A phenylalanine sits on a loop between helices of the target, a succinate dehydrogenase flavin-adding protein (antitoxin of the CptAB toxin-antitoxin pair) from a hydrothermal vent metagenome. Nearby helices offer a mix of nonpolar and charged side chains to our binder, a nanobody. Every structure and outcome here is computed rather than measured, so any of them may be mistaken.

Target: MSDETSTSTLTGNTFENWRRKSLFLAKRGNLESELLLAKYLETLEEISVEKSKIFRAFLSENDQNLFRWLMTFDPKMPREAVRPPDKYTQLIQEIRENYLK

Starting nanobody: QVQLVETGGGSVQAGDSLTLSCAASERLSRLWTLGWYRQVPGKEREPVAALSVGFGITNYADSVEGRFTISRDNAKNTMYLRMSSLKPEDTAVYYCAATVLLRSGGLIAYWGQGTQVTVSS

Backbone model:
């Protein structure tokens, strides 16, 4: 009944290859974003297929957005320009939470 | 709840220096970011300077880089904005701001009430 690919978690060598490429893609022009992303990736031991896709989509966003979403706020900015897409909200919270560990 | 109180605003001449202070009711080391924003009437509040507390990295708006310096004194729970080579265009209400990173990974922002800086030509 279950499908390995639909319910799978990346583990072992598959996970390590994914993490290594993700660390490369996390190198940014903004140092705070790079450091947060690197710390998050280094503390992961596995990741679900679904979350891995969300993480890669997040890495495809531009540096200004990543910095604003991870580090700053501005209640006077237009909501769309400052607020992350809903699909990233939990990931952003997890990245920040991981920094506290 | 973090309370922030700005002091040090005033009227100065172009080319002068002025230092703003922001006293916080919380240890600065417990905050996620510290920053200064400014607002000219009728315009959006804009970022001026920011400090990432855990990383110790400063960021400045292009219009003030090289002229303004953000710093902090953890023992006094106070951050500063040293403004030099002031221009009439720097005239604004200046706000200090801080964010707290919650255990959930969420952020909460706190703002001071603002202090006026006026730079005459």
């Amino acid at each position: 009944m279950s499908d390995e690919t639909s319910t799978s978690t990346l583990t072992g060598n598959t996970f390590e290859n994914w993490r290594r490429k993700s660390l490369f893609l996390a190198k940014r022009g903004n140092l705070e974003s790079e450091l947060l992303l690197a710390k998050y990736l280094e503390t992961l031991e596995e990741i679900s297929v679904e979350k891995s896709k969300i993480f890669r989509a997040f890495l495809s966003e531009n540096d200004q957005n990543l910095f604003r979403w991870l580090m700053t706020f501005d209640p006077k900015m237009p909501r769309e320009a400052v607020r992350p897409p809903d699909k990233y909200t939990q990931l952003i919270q997890e990245i920040r939470e991981n920094y506290l560990k | 709840q973090v309370q922030l109180v700005e002091t040090g605003g005033g009227s100065v001449q172009a080319g002068d220096s002025l230092t703003l202070s922001c006293a916080a009711s919380e240890r600065l080391s417990r905050l996620w970011t510290l920053g200064w924003y400014r607002q000219v009437p009728g315009k959006e509040r804009e970022p001026v300077a920011a400090l990432s507390v855990g990383f110790g990295i400063t960021n400045y708006a292009d219009s003030v880089e090289g002229r303004f310096t953000i710093s902090r004194d953890n023992a006094k729970n106070t951050m500063y904005l040293r403004m030099s080579s002031l221009k009439p265009e720097d005239t604004a209400v200046y706000y200090c701001a801080a964010t707290v990173l919650l255990r959930s990974g969420g952020l909460i922002a706190y703002w001071g009430q603002g202090t006026q800086v006026t730079v005459s030509s």

Numbering runs straight along each chain, with no antibody scheme. At the start, the binder's W32 (CDR1) and F55 (CDR2) rest on target L36, M71 and Y99, while CDR3 lies along target R96 and L100. Each design makes one or more swaps in the reference, meaning the best binder so far.

Carrying G106F in CDR3, the binder is predicted to be weaker than the reference. The glycine only grazes target Q93 and R96, and the variant has no reliable pose, so contacts cannot explain the loss. The swap is dropped.

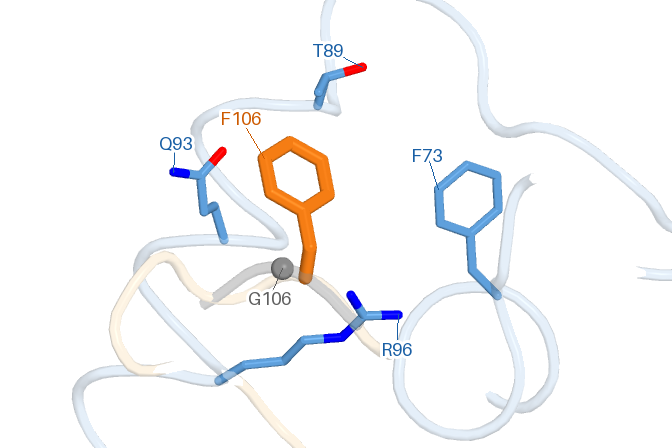
G106F near target F73, Q93 and R96, with the old side chain gray, the new one orange and target residues blue. These views use one predicted model apiece and draw its polar contacts as dashes; the text goes by what most predictions agree on, which may be fewer bonds.

Put simply, T99V and S104G in CDR3 make the modelled binder stick more tightly. The threonine has no lasting contact, whereas valine meets target F73, the loop phenylalanine. The serine brushes target Q93 and E97, whereas glycine forms a backbone hydrogen bond to E97, perhaps helped by its flexibility. Either could be responsible, and both enter the reference.

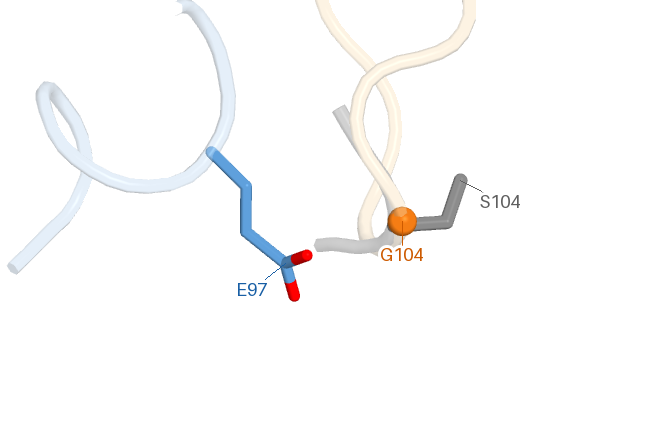
S104G beside target E97.

The next change is F55N in CDR2 with G105P in CDR3, and the predicted hold is far looser. F55 covers target E32, L35, L36 and Y99, and the G105 backbone bonds to target R96. Asparagine offers less nonpolar surface and proline restricts the backbone, but with no trustworthy pose these remain guesses. Neither is kept.

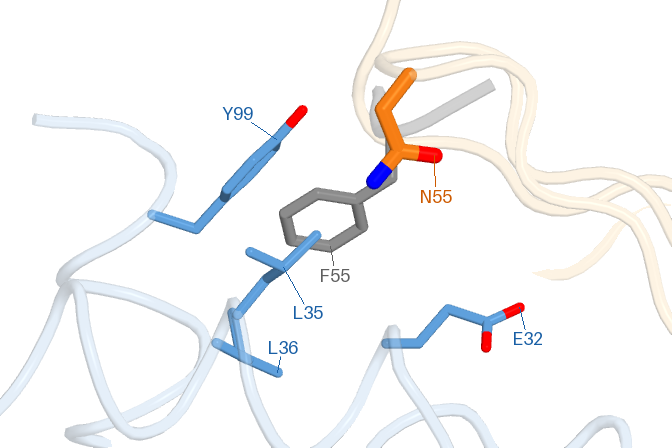
F55N among target E32, L35, L36 and Y99, with the variant laid onto the earlier pose.

In the I57N variant, computed recognition of the target is better. This CDR2 isoleucine leans on target L31 and E32. Asparagine keeps both contacts and adds a hydrogen bond to E32, suggesting that a polar partner suits that carboxylate. This design becomes the reference.

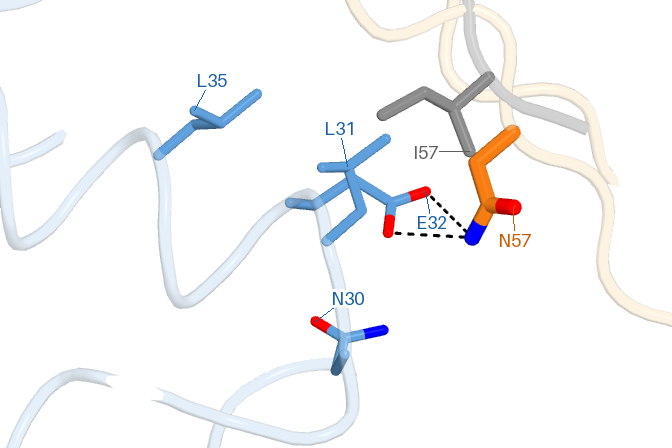
I57N next to target L31, E32 and L35.

Between the reference and a design with S52Y, G54L and F55S in CDR2 plus G106A, the variant is predicted to bind far better. Y52 gives up serine's hydrogen bond to target E32 but reaches target F67 and M71 and bonds to the F73 backbone. Where glycine barely met the target, L54 takes over the patch F55 covered: target E32, L35, L36, M71 and Y99. S55 now bonds to E32, while A106 stays peripheral.

Elsewhere, the binder's T33 and A50 gain target F73, N59 trades target F67 for a bond to D74, and W32 loses its bond to target L70. CDR2 seems to have redistributed its jobs, though no single swap can claim the gain. All four carry forward.

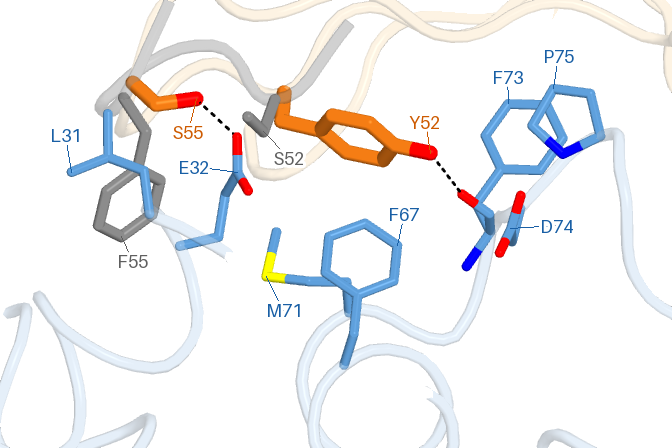
F55S and S52Y with target L31, E32, F67, M71 and F73.

The binder is next changed by G35A (CDR1), A50N (CDR2), L101V and G105R, and the expected result is impaired binding. The pose shifts. Position 35 loses its faint touch on target F73, N50 gives up alanine's packing on target F73 and P75, and R105 lacks glycine's backbone bond to target R96. V101 still meets target R96 and L100. The blame cannot be divided, and the reference stands.

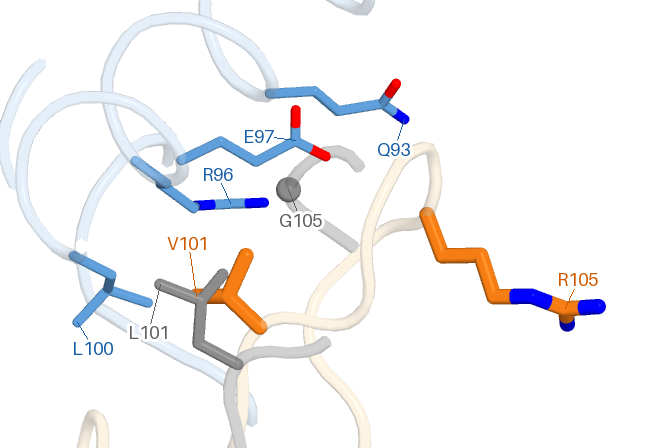
L101V and G105R near target Q93, R96, E97 and L100.

With L101S and G105L, the binder is probably far weaker than the reference. Serine hardly reaches target R96 and L100, where leucine sat snugly. L105 touches target Q93 but loses the backbone bond to R96. Both changes plausibly loosen CDR3, and both are discarded.

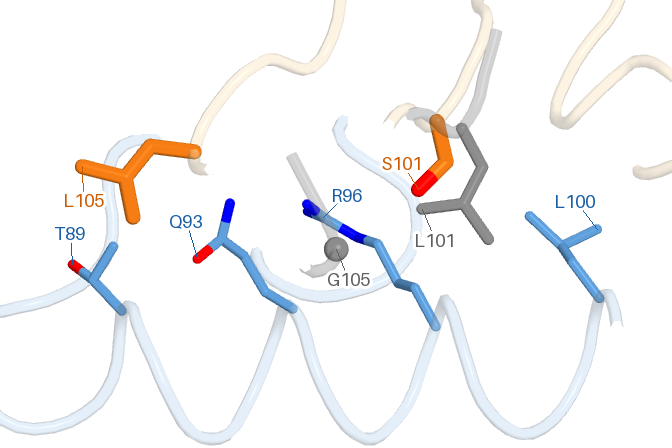
G105L and L101S near target Q93, R96 and L100, with the old binder laid onto the new pose.

A106E leaves the modelled binder sticking about as before. Alanine skims target Q93 and R96, and glutamate settles against Q93 without forming a salt bridge to R96. A nearby opposite charge apparently guarantees nothing. Alanine stays.

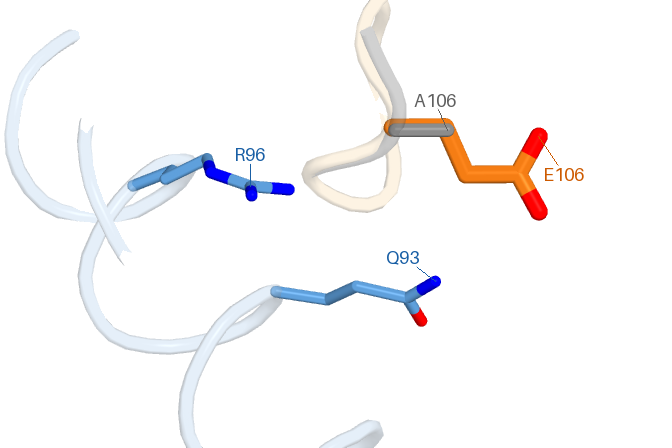
A106E beside target Q93 and R96.

Now the change is Y52M with L54G, and the computed hold is far looser. Methionine has no hydroxyl to offer the target's F73 backbone, and glycine has no side chain to cover target L35, L36, M71 and Y99. No dependable pose emerges, so this account is inferred from the old contacts. The reference keeps both residues.

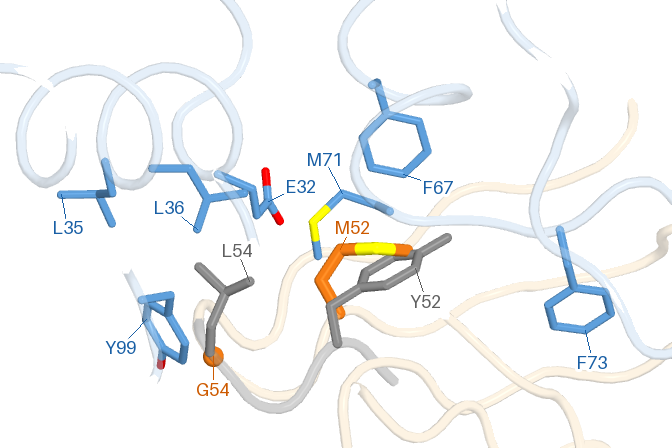
Y52M and L54G amid target E32, L35, L36, F67, M71, F73 and Y99.

In the design with W32S and L101F, predicted recognition is far poorer. Tryptophan spans target L36, M71, R96 and Y99, while serine only grazes M71, and the binder's L54 loses M71 too. F101 keeps target R96 and L100 and adds Y99. Losing the large ring looks costly, but the phenylalanine may share the blame. Both are rejected.

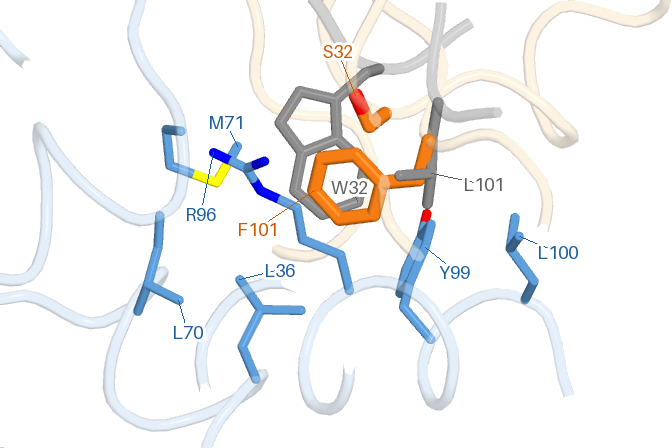
L101F and W32S with target L36, M71, R96, Y99 and L100.

Of the reference and the Y52T variant, the reference is predicted to be much the better binder, and it stays. Threonine still touches target E32, F67 and M71, but bonds to E32 in place of the F73 backbone. The binder's N59 and Y60 also lose their bonds to target D74 and K76. This isolated swap suggests that tyrosine's long reach helps seat the binder against the target loop.

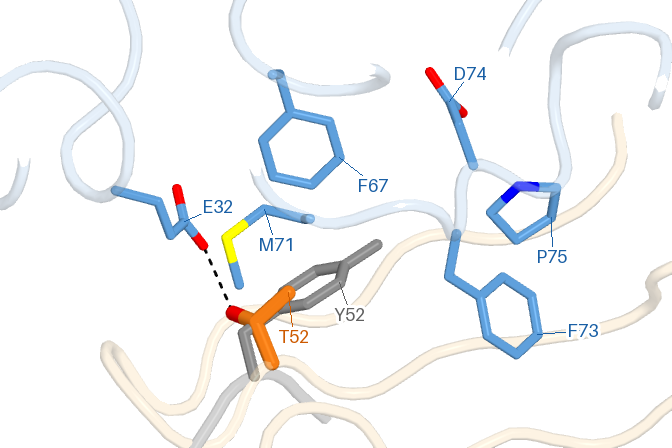
Y52T near target E32, F67, M71, F73 and D74.

Changing the binder by L54M and L101F brings a large computed impairment. M54 meets the same target patch as leucine, and F101 still meets target R96 and L100, so the contacts leave this unexplained. Side-chain shape may matter at either position. Both leucines remain.

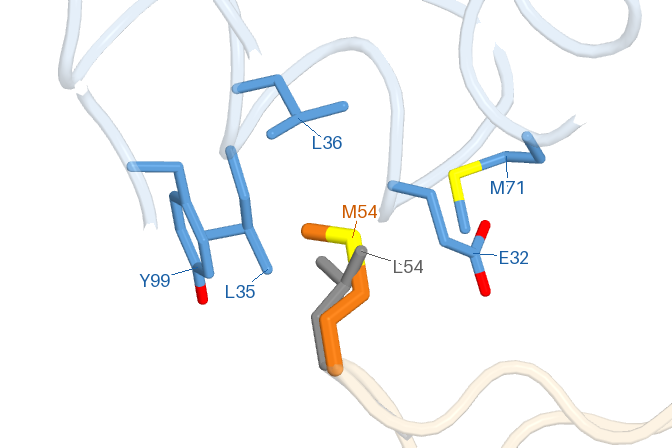
L54M against target E32, L35, L36, M71 and Y99.

Carrying A106F, the binder is probably no different from the reference, which is retained. The ring lies on target Q93, which alanine only skims, and the binder's L101 picks up target Y99. Phenylalanine here was unfavorable in the starting design, so its effect seems to depend on the rest of the binder.

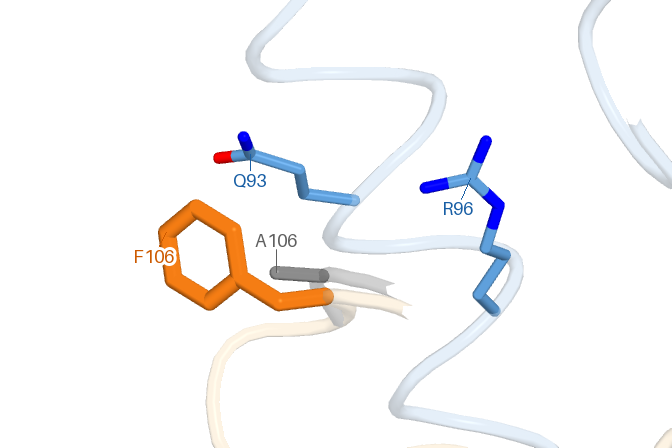
A106F beside target Q93 and R96.

In short, L101E makes the modelled binder stick less tightly. Glutamate keeps target L100 but loses leucine's packing on R96, with no salt bridge in return. The binder's W32 also trades target Y99 for L100, and N59 loses its bond to target D74. The spot seems to favor leucine's nonpolar surface, so leucine stays.

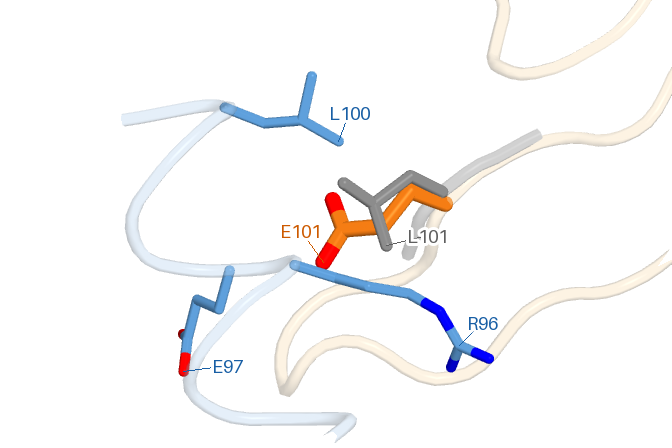
L101E near target R96, E97 and L100.

The change is now L34E in CDR1 with L107D in CDR3, and the predicted hold is tighter. Position 34 barely meets target F73 either way. Aspartate keeps leucine's contact with target T72 and turns simple packing on R96 into a salt bridge. The binder's R30 gains a salt bridge to target E97 and packing on L100, and W32 regains its bond to target L70, while CDR2 sheds a little packing. Charge pairing is a plausible cause, though the swaps are not separated. Both join the reference.

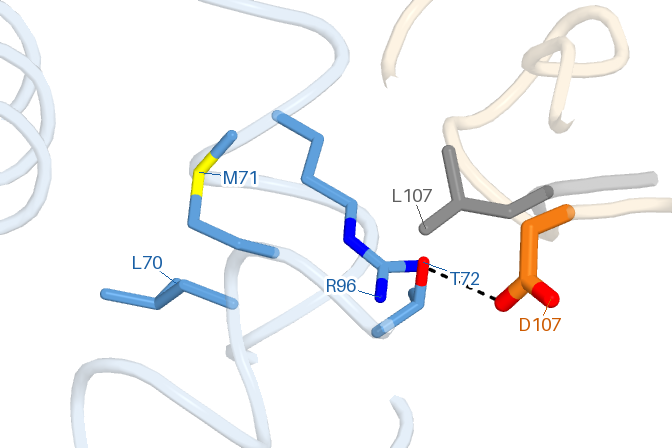
L107D with target L70, M71, T72 and R96.

With T33V in CDR1 and S55G, computed recognition is poorer. Valine touches target M71 and F73 but lacks threonine's hydrogen bond to the M71 backbone. Glycine gives up serine's bond and packing with target E32. Each swap removes a hydroxyl that had a partner, and neither is adopted.

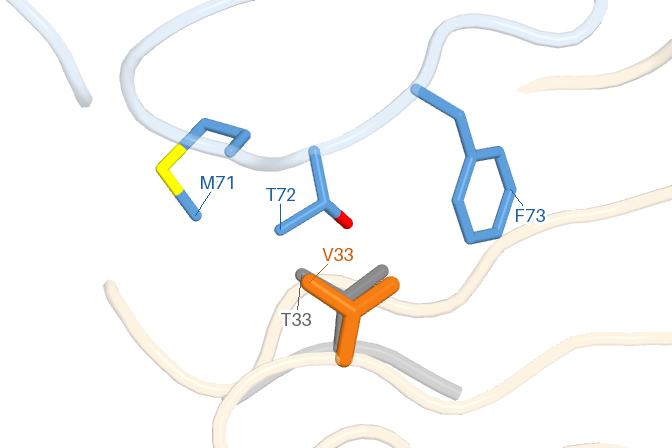
T33V beside target M71, T72 and F73.

Comparing the reference with L102R in CDR3, the reference is expected to bind far better and is kept. Both side chains merely graze target E97. However, the binder's G105 loses its backbone bonds to target R96 and E97, and A106 leaves target Q93. L102 may therefore support the shape of its own loop.

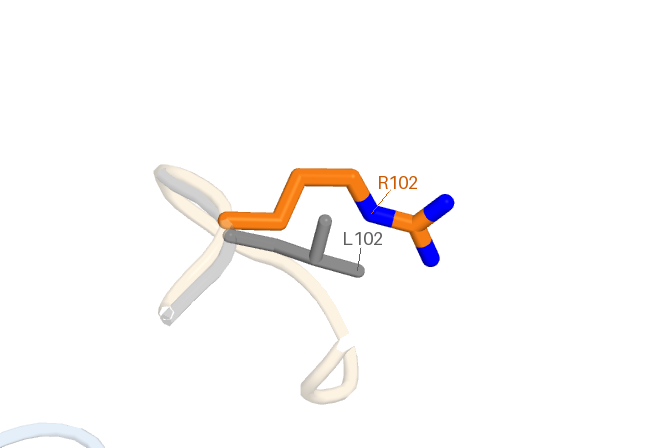
L102R, with no target residue close enough to be drawn.

The binder is changed by R30K in CDR1 and G104D, and the prediction is impaired binding. Lysine keeps the charge but loses arginine's salt bridge to target E97 and most of its contact with L100. Aspartate loses glycine's backbone bond to E97, perhaps repelled by that acid, and the binder's G105 lets go of it too. The pair is dropped.

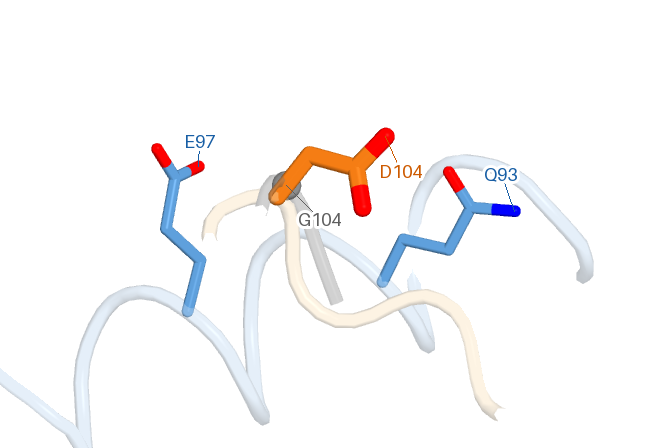
G104D near target Q93 and E97.

The best design overall carries L34E, S52Y, G54L, F55S, I57N, T99V, S104G, G106A and L107D. It is predicted to bind far better than the start, with a confidently modelled interface.

Final nanobody: QVQLVETGGGSVQAGDSLTLSCAASERLSRLWTEGWYRQVPGKEREPVAALYVLSGNTNYADSVEGRFTISRDNAKNTMYLRMSSLKPEDTAVYYCAAVVLLRGGADIAYWGQGTQVTVSS

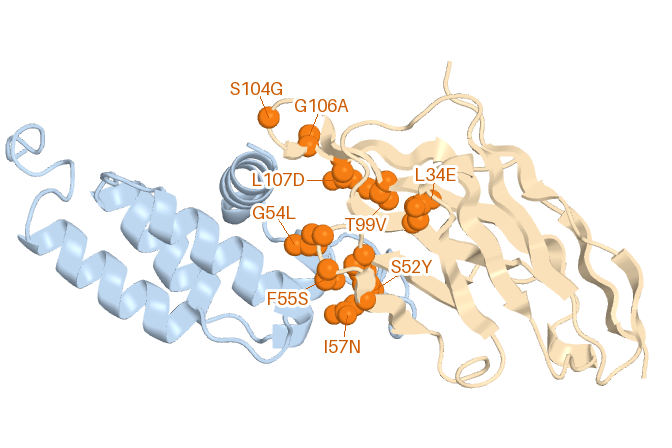
The final complex, with the target pale blue, the binder pale orange and side chains that differ from the start as orange spheres.

The predictions favor a binder that covers target L36, M71 and Y99 with nonpolar bulk, here W32 and L54, and places L101 on target R96 and L100. Against the target loop they favor Y52, along with T33, a small A50 and a polar N59, while framework D62 and E65 pair with target K76. Small polar groups such as S55 and N57 suit target E32. Target R96 and E97 are well served by the binder's D107 and R30, and by the backbones of glycines 104 and 105.

The modelled results argue against shrinking W32, Y52 or L54, replacing L101 or those glycines, and putting arginine at 102, although many of these swaps were tried only in combination. Position 106 accepts charge or bulk in the improved binder, but with no predicted gain.